A nanobody against an antibiotic biosynthesis monooxygenase, mutation by mutation

The target is an antibiotic biosynthesis monooxygenase from bacteria, possibly one domain of it: MNIPKALVRPTLFFGAALALIACHTNPGTQTPQKVRLAKVVIDSTQLESYKKILKEEIEASVQKEPGVLTLYAVFEKERPSHLTILEIYASEEAYQSHIKTPHFLKYKNGTAAMVKALELIDADPLIPGLKIK

The starting binder is a nanobody, with residues counted straight along the chain: QVQLQESGGGSVQAGGSLKLSCAASGRTFSIYSIGWFRQAPGQDREFVATITRKGITYYADSVKGRFTISRDNAKNTGYLQMNSLKPEDTAVYYCAAVLFSDDDYTVQEVYWGQGTQVTVSS

The predicted pose of the binder on its target:
């Protein structure tokens, strides 16, 4: 099942008279963080194999890619084959680099036949600077 | 719709070799990634190797350097060459065919074979 593309978000531009435009740079000219939830359902007969591969991918990504700020995966207690990954990338460019890495591609190609369902939800963080201590 | 048939399983002494085949019928084989998985009794099915439609290969660490995955699109067949076999390689081996979407690498289709037994005795 194809997941629809995220809707284009309106950009608010705080402009005043032309004099302010001449002196002003938009604070958002840097690419904003990319935040996403990946909701995954795994074939229960392959769950431990999936966890091993996912762990390897997450560890490699956070160690080797400064632009991968977190890949925080949690499995539901009542439905252990259901997981959510909170993905935070420093930018869209960091995400595009991430999906071309050998460790990501190994994960994606090695686990594809284990995945029963995948939902990818682009998200806006409430507190972008909040970190796990 | 794709149907997959594994063959080439059997019994072999440790250190021996086997070559598994995965013959596909029903749809054009060349658009699928082909994977091999294995399951020992009482264990989860685990990833062994995959080859993309463009021929790029990925291996589980436990088999890297001993196993080689390949494909022949003209024959609609994937292969797994297994060298230096160990008793720990004893399992039912399954072939899978996976179709990815072009835009975000989501899985659109998965097909499984029925499996072929590989037994490695010490």
């Amino acid at each position: 099942m194809n997941i629809p593309k995220a809707l284009v978000r309106p950009t608010l531009f705080f402009g005043a008279a032309l004099a302010l435009i001449a002196c002003h740079t938009n604070p958002g000219t840097q690419t904003p963080q990319k935040v996403r939830l990946a909701k995954v359902v795994i074939d229960s007969t392959q769950l431990e194999s999936y966890k091993k591969i996912l762990k390897e991918e997450i560890e490699a990504s956070v160690q080797k890619e400064p632009g991968v700020l977190t890949l925080y995966a949690v499995f539901e207690k009542e439905r252990p084959s259901h997981l959510t990954i909170l993905e935070i990338y420093a930018s869209e460019e960091a995400y595009q680099s991430h999906i071309k890495t050998p460790h990501f591609l190994k994960y994606k190609n090695g686990t594809a036949a284990m995945v029963k369902a995948l939902e990818l939800i682009d998200a806006d963080p409430l507190i972008p600077g909040l970190k796990i201590k | 719709q794709v149907q997959l048939q594994e063959s080439g399983g059997g019994s072999v002494q440790a250190g021996g070799s086997l070559k598994l085949s995965c013959a596909a019928s029903g749809r054009t084989f060349s658009i699928y990634s082909i994977g091999w998985f294995r399951q020992a009794p009482g264990q989860d099915r685990e990833f062994v190797a995959t080859i993309t439609r463009k021929g790029i290969t990925y291996y589980a660490d436990s088999v890297k350097g001993r196993f080689t995955i390949s494909r022949d699109n003209a024959k609609n067949t994937g292969y797994l060459q297994m060298n230096s076999l160990k008793p720990e390689d004893t399992a039912v081996y399954y072939c899978a065919a996976v179709l990815f979407s072009d835009d975000d690498y989501t899985v659109q289709e998965v097909y499984w074979g029925q499996g072929t037994q590989v037994t490695v005795s010490s």

Every structure and every effect I describe is computed, taken from a structure prediction model and how it scores the interface, and none has been tested in the lab.

Step 1. We begin with two mutations, S33T and Y58F. Ser33, in the binder's first loop (CDR1), only grazes the target's Asn109. Tyr58, in the second loop (CDR2), lies against the target's Leu105, Lys106 and Asn109. The pair appears inconsequential for predicted binding, so neither change is carried forward. In the model, Thr33 now hydrogen-bonds to Asn109, while Phe58 keeps all three of Tyr58's neighbors. Phenylalanine is simply tyrosine without its hydroxyl, so the aromatic ring probably does most of the work at 58.

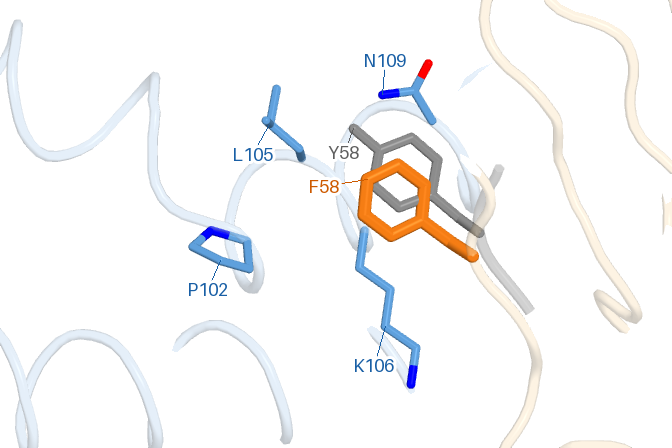
Y58F in close-up, with the old side chain in gray, the new one in orange and the target's Pro102, Leu105, Lys106 and Asn109 in blue. Throughout, dashed lines are the polar contacts of just the one model drawn; some don't hold up in repeat predictions, and the text doesn't count them.

Step 2. Now a single mutation, Y105G, in the long third loop (CDR3). The binder's Tyr105 rests against the target's Lys108. Entry Y105G — predicted effect: favorable for binding. Gly105 joins the template. With the side chain gone, the binder's backbone at 105 makes a hydrogen bond to Lys108. My inference is that the bulky ring was earning little here, and that losing it lets the loop settle better.

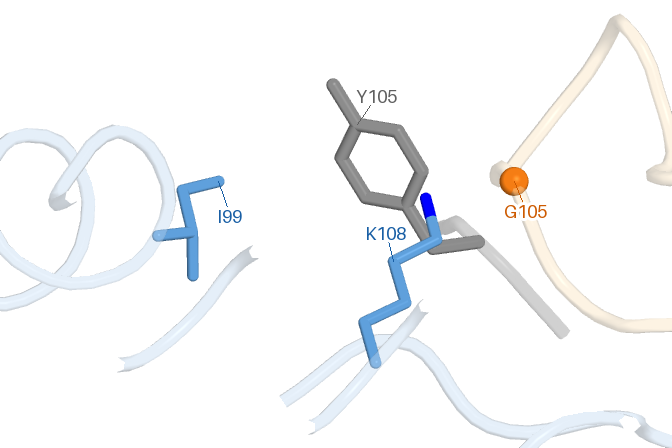
Y105G in close-up, with the target's Ile99 and Lys108.

Step 3. Next comes Y59M, in CDR2. This is the neighbor of Tyr58, but the binder's Tyr59 has only a glancing contact with the target's Lys106. With Y59M in place, predicted binding stays level, and the template keeps its tyrosine. Met59 has the same glancing contact, although the modelled pose shifts somewhat. A side chain that touches so little probably has little to lose, even when an aromatic ring becomes a flexible chain.

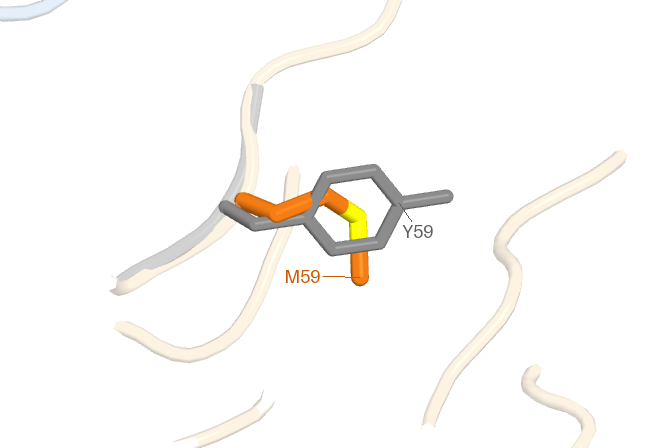
Y59M in close-up, with no target residue near enough to be drawn.

Step 4. We go back to CDR3 for V110Y. The binder's Val110 is a compact, greasy side chain sitting against the target's Ala113. With V110Y, the overall complex seems far more loosely bound, by prediction, so valine stays in the template. Tyr110 still touches Ala113, and the binder's Phe100 picks up Asn109. But the pose moves, and the binder's Val98 loses its own contact with Ala113. Tyrosine is much larger than valine, so crowding is the likely trouble.

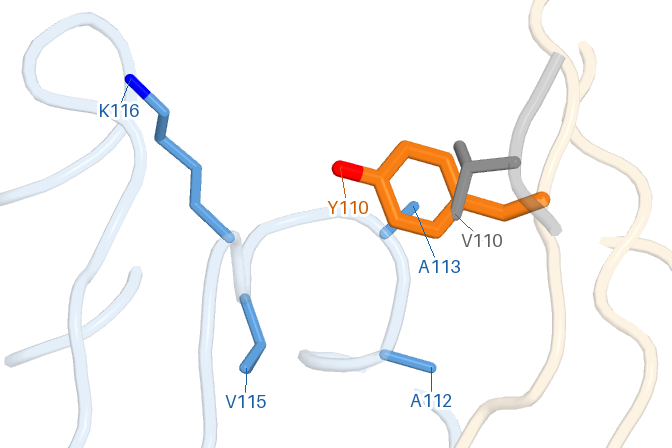
V110Y in close-up, with the target's Ala112, Ala113, Val115 and Lys116.

Step 5. Two CDR3 mutations together: V98L and G105R. The binder's Val98 packs against the target's Ala113, and Gly105 offers its backbone hydrogen bond to Lys108. So here's the deal with the V98L, G105R variant: it is predicted to bind the target far worse. Neither change is kept. Leu98 reaches both Ala112 and Ala113, and Arg105 gains a hydrogen bond to the target's Tyr95. Arg105 also ends up near the target's Arg36, and two positive charges repel. That is a plausible cause, but this pair can't rule out a share for V98L.

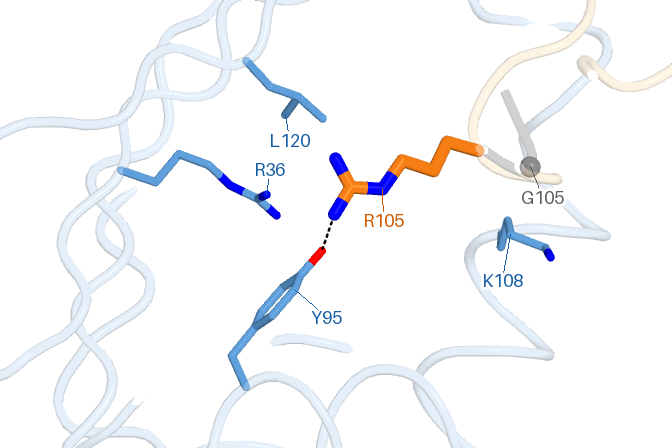
G105R in close-up, with the target's Arg36, Tyr95, Lys108 and Leu120.

Step 6. T50R and T106I come together here. The binder's Thr50, in CDR2, packs on the target's Asn109. Thr106, in CDR3, just brushes the target's Ile3. Variant T50R, T106I behaved as a badly compromised binder in the prediction, and the template is unchanged. The model can't place this variant reliably, so there are no new contacts to read. Arginine is far larger than threonine and carries a charge, which may not suit the spot beside Asn109. Still, the two mutations aren't separated.

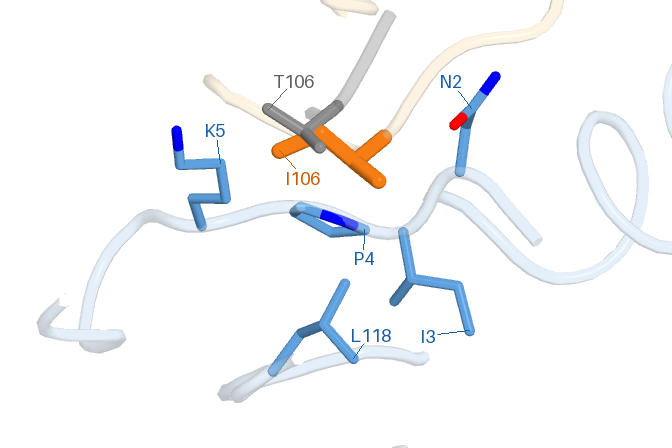
T106I in close-up, the variant laid onto the earlier design's pose, with the target's Asn2, Ile3, Pro4, Lys5 and Leu118.

Step 7. This time position 50 changes alone: T50Q. Once more, the starting point is the binder's Thr50 packed against the target's Asn109. T50Q appears strongly detrimental to predicted binding, and threonine stays. Again the model finds no placement it trusts, so no contacts can explain the drop directly. Glutamine has no charge, but it is longer than threonine. Size is therefore the simpler suspicion, and it would fit the arginine result too.

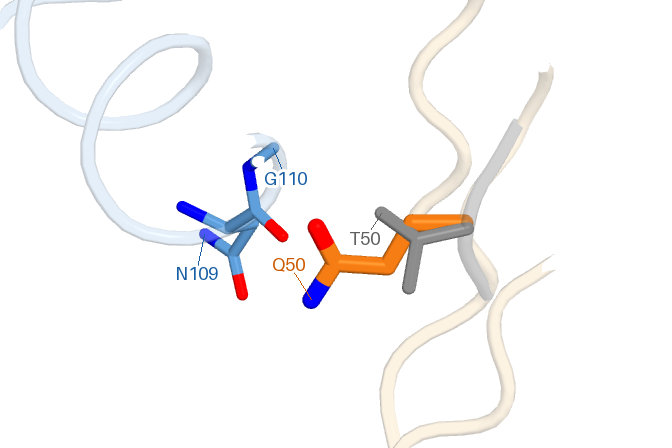
T50Q in close-up, the variant laid onto the earlier design's pose, with the target's Asn109 and Gly110.

Step 8. Y58F returns, now paired with T106S. The binder's Tyr58 lies on the target's Leu105, Lys106 and Asn109, while Thr106 only skims Ile3. Entry Y58F, T106S — predicted effect: neutral for binding. The template carries on without either. Phe58 holds the same three neighbors, and Ser106 has no lasting contact with the target. Both swaps are mild: one drops a hydroxyl, the other a methyl group. Neither seems to remove anything the interface relies on.

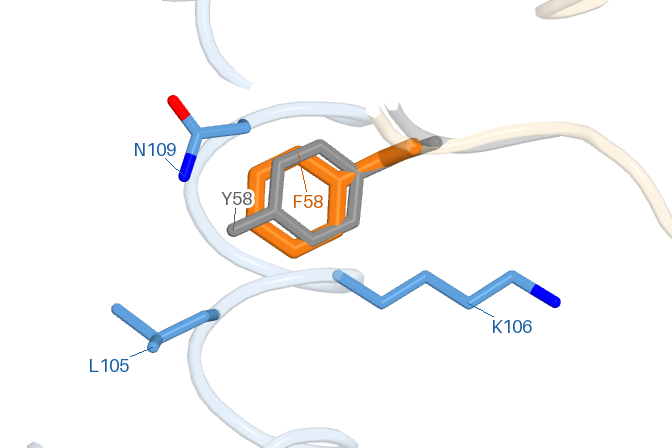
Y58F in close-up, with the target's Leu105, Lys106 and Asn109.

Step 9. T106S comes back with a different partner, V107T. The binder's Val107, also in CDR3, packs on the target's Ala112, and Thr106 has its faint touch on Ile3. With T106S and V107T in place, predicted binding stays level, and neither is adopted. Ser106 now grazes the target's Leu118. Thr107 trades valine's greasy contact for a side-chain hydrogen bond to the backbone of Ala112. Threonine and valine are nearly the same size, so the polar gain may roughly offset the hydrophobic loss.

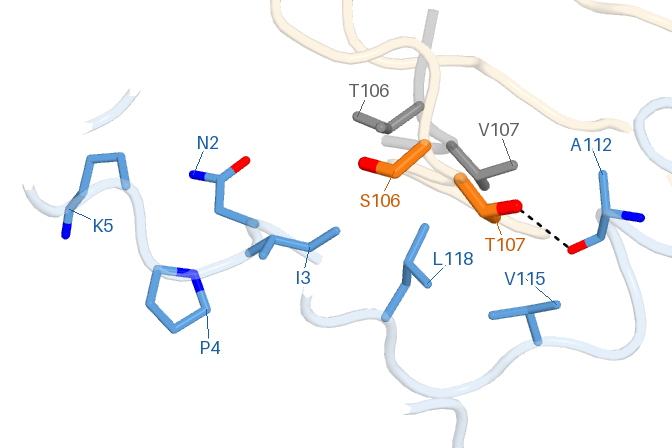
V107T and T106S in close-up, with the target's Asn2, Ile3, Pro4, Lys5, Ala112, Val115 and Leu118.

Step 10. Y58F again, this time with F100L. The binder's Tyr58 has its usual three neighbors, and Phe100, in CDR3, packs on the target's Lys108 and Ala112. With Y58F and F100L, the overall complex seems more loosely bound, according to the model, so both are left behind. Phe58 keeps its contacts. Leu100 makes only light contact with Asn109 and Ala112, and Lys108 is lost. Leucine has no aromatic ring to lay against the target, so F100L looks the likelier source, though it isn't tested alone.

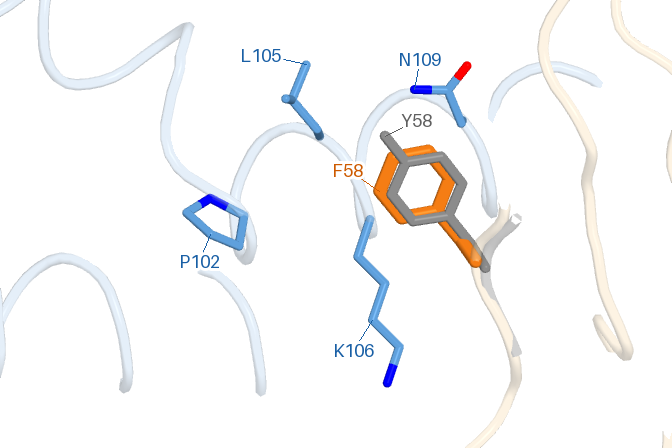
Y58F in close-up, with the target's Pro102, Leu105, Lys106 and Asn109.

Step 11. Here we have Y58E with V110Y. The binder's Tyr58 covers the target's Leu105, Lys106 and Asn109, and Val110 sits on Ala113. So here's the deal with the Y58E, V110Y variant: it is predicted to bind the target far worse. The template holds. The model has no dependable placement, so we get no new contacts. V110Y did serious damage by itself in step 4, and that may be enough. Glutamate also gives up the aromatic ring at 58, but its own share can't be read from this pair.

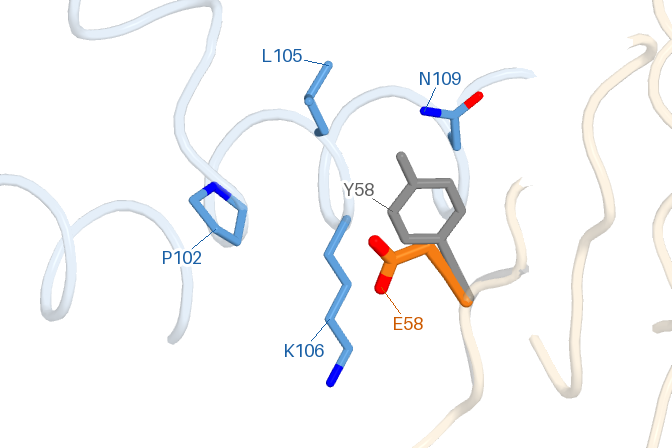
Y58E in close-up, the variant laid onto the earlier design's pose, with the target's Pro102, Leu105, Lys106 and Asn109.

Step 12. Two more CDR3 mutations: G105A and V107P. The binder's Gly105 has its backbone hydrogen bond to the target's Lys108, and Val107 packs on Ala112. Variant G105A, V107P behaved as an improved binder, in prediction, and both changes enter the template. Ala105 only skims Leu118, and Pro107 still packs on Ala112. The new feature is next door: the binder's Asp104 forms a salt bridge with Lys108, plus a backbone hydrogen bond to it. Opposite charges attract, which probably helps, but the pair doesn't say which mutation brings this about.

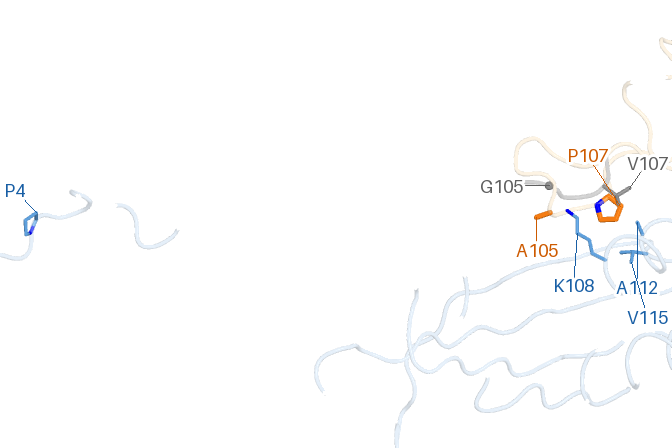
V107P and G105A in close-up, with the target's Pro4, Lys108, Ala112 and Val115.

Step 13. Next, R53T in CDR2 and A105E in CDR3. The binder's Arg53 has no steady contact with the target, and Ala105 has only its light touch on Leu118. The pair appears beneficial to predicted binding, and the template takes both. Thr53 still contacts nothing steadily. Glu105 forms a salt bridge with the target's Arg36, hydrogen-bonds to Tyr95 and packs on Leu120. A negative charge facing a positive one is the natural explanation. The contacts favor A105E as the cause, though R53T is never tried separately.

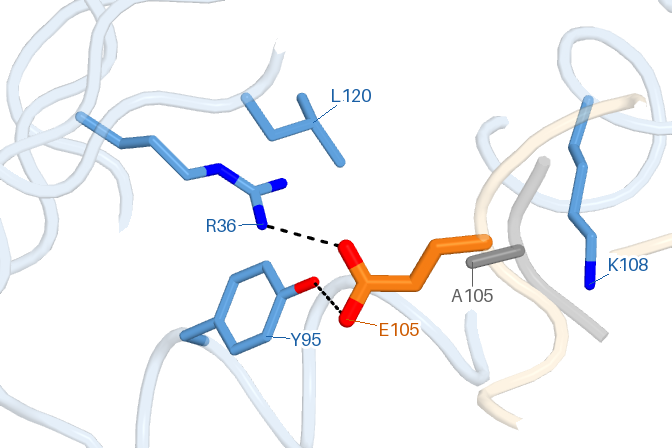
A105E in close-up, with the target's Arg36, Tyr95, Lys108 and Leu120.

Step 14. Y58F now stands alone. The binder's Tyr58 is still against the target's Leu105, Lys106 and Asn109. Entry Y58F — predicted effect: neutral for binding. Tyrosine remains in the template. Phe58 keeps all three contacts, and this time no partner clouds the reading. The hydroxyl seems dispensable, while the aromatic surface is retained.

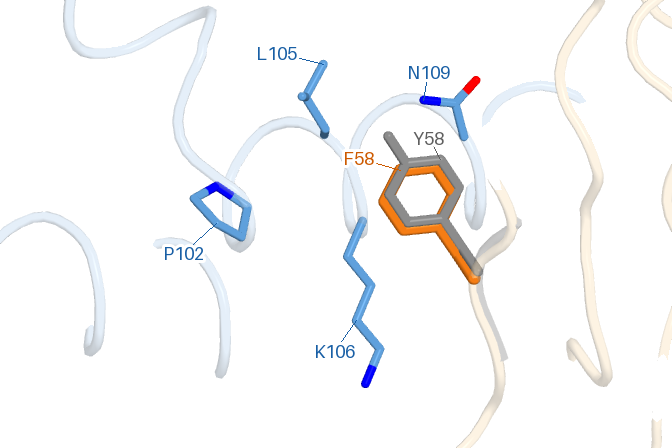
Y58F in close-up, with the target's Pro102, Leu105, Lys106 and Asn109.

Step 15. Two neighbors change in CDR3: D104L and E105S. The binder's Asp104 holds the target's Lys108 through a salt bridge and a backbone hydrogen bond. Glu105 has its salt bridge to Arg36, along with Tyr95 and Leu120. With D104L and E105S in place, predicted binding falls sharply, and both acids stay. Leu104 packs on Leu120, Ser105 finds no steady partner, and the binder's Pro107 loses Val115. Two salt bridges vanish together, a likely reason for the drop, though we can't divide the blame.

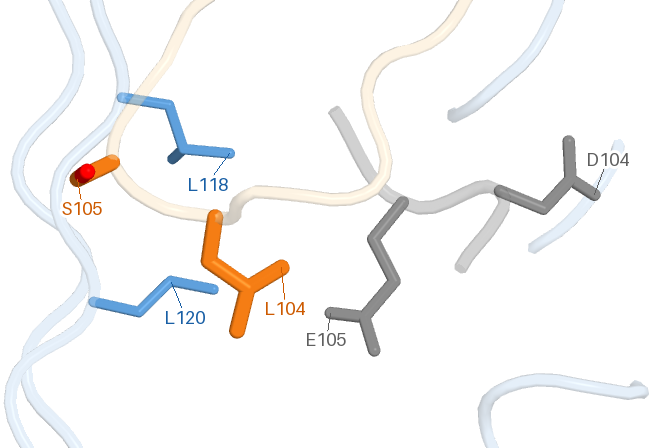
E105S and D104L in close-up, the old binder laid onto the new pose, with the target's Leu118 and Leu120.

Step 16. V98R and F100I, both in CDR3. The binder's Val98 packs on the target's Ala112 and Ala113, and Phe100 on Lys108 and Ala112. With V98R and F100I, the overall complex seems far more loosely bound, again by prediction, so the template doesn't move. No trustworthy placement comes out, and the contacts can't tell us why. Arginine puts a charge where a small greasy side chain met two alanines, and isoleucine removes a ring. Either could hurt.

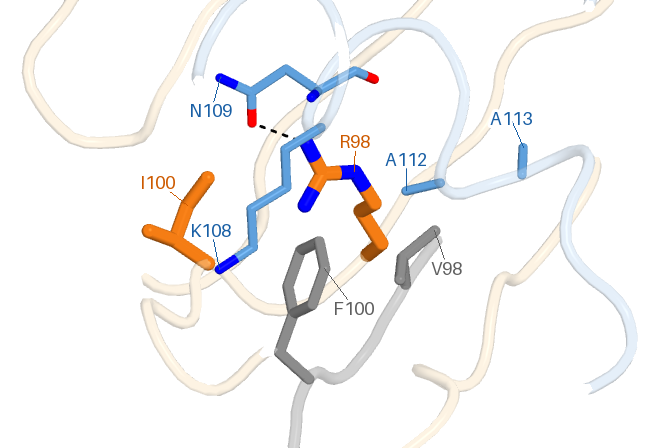
V98R and F100I in close-up, with the target's Lys108, Asn109, Ala112 and Ala113.

Step 17. Y58F is paired with A96L. The binder's Tyr58 sits in its familiar place, and Ala96, at the base of CDR3, barely meets the target's Ala113. So here's the deal with the Y58F, A96L variant: it is predicted to bind the target far worse. Neither is kept. Leu96 packs on Ala113, but the binder's Asp44 loses Gln46 and its hydrogen bonds to the backbone of Leu47 and Glu48. Y58F was harmless alone on this same template, so suspicion falls on A96L, perhaps through leucine's extra bulk.

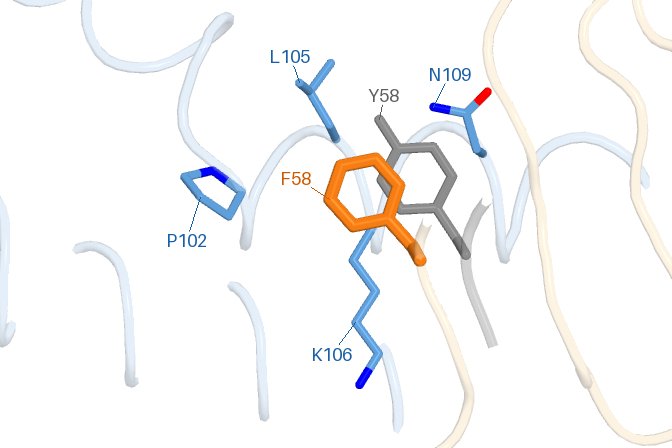
Y58F in close-up, with the target's Pro102, Leu105, Lys106 and Asn109.

Step 18. Y58W and P107F together. The binder's Tyr58 contacts the target's Leu105, Lys106 and Asn109, while Pro107 packs on Ala112 and Val115. Variant Y58W, P107F behaved as a severely compromised binder in the model, and the template stands. Trp58 keeps all three neighbors. Phe107 leaves its old ones for a weak touch on Lys5, and the binder's Asp104 loses both its links to Lys108. That points toward the bulkier side chain at 107, without proving it.

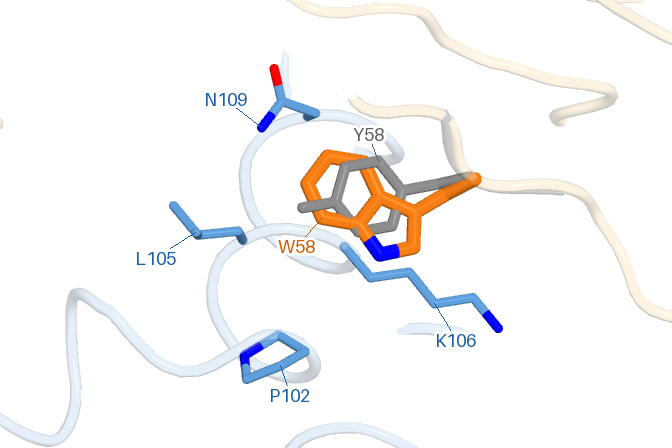
Y58W in close-up, the old binder laid onto the new pose, with the target's Pro102, Leu105, Lys106 and Asn109.

So the best design overall is the template from step 13. It differs from the start by R53T, Y105E and V107P, and it is predicted to bind far better than the start: QVQLQESGGGSVQAGGSLKLSCAASGRTFSIYSIGWFRQAPGQDREFVATITTKGITYYADSVKGRFTISRDNAKNTGYLQMNSLKPEDTAVYYCAAVLFSDDDETPQEVYWGQGTQVTVSS

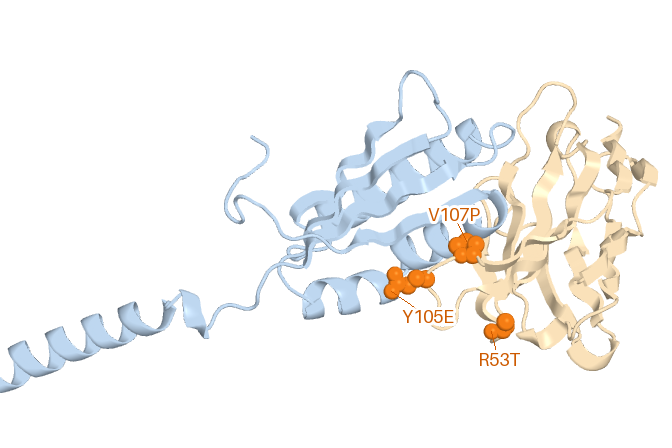
The whole final complex, with the target in pale blue, the binder in pale orange and the side chains that differ from the start as orange spheres.

What does this target want from a binder? The predictions favor acids at the binder's 104 and 105, facing the target's Lys108 and Arg36. Avoid a positive charge at 105, with the caution that arginine was tried only alongside V98L.

Against the target's Ala112 and Ala113, they favor compact, greasy side chains: valine at 98 and 110, proline at 107. Tyrosine at 110 hurts by itself. The larger or charged replacements at 98 and 107 also went badly, but always in pairs. Position 96 probably wants to stay small as well.

Keep phenylalanine at 100, since both replacements without a ring came with losses, though each had a partner. Keep an aromatic at 58, where phenylalanine serves as well as tyrosine. Keep threonine at 50, beside the target's Asn109, because the longer glutamine alone is enough to spoil the prediction.

Position 59 accepts methionine, and 106 accepts serine, so neither seems to carry much of the interface. The framework contacts, including the binder's Asp44, Arg45, Phe47, Asp61 and Trp112, were never mutated. Their importance is a reasonable guess from the model, and still an open question.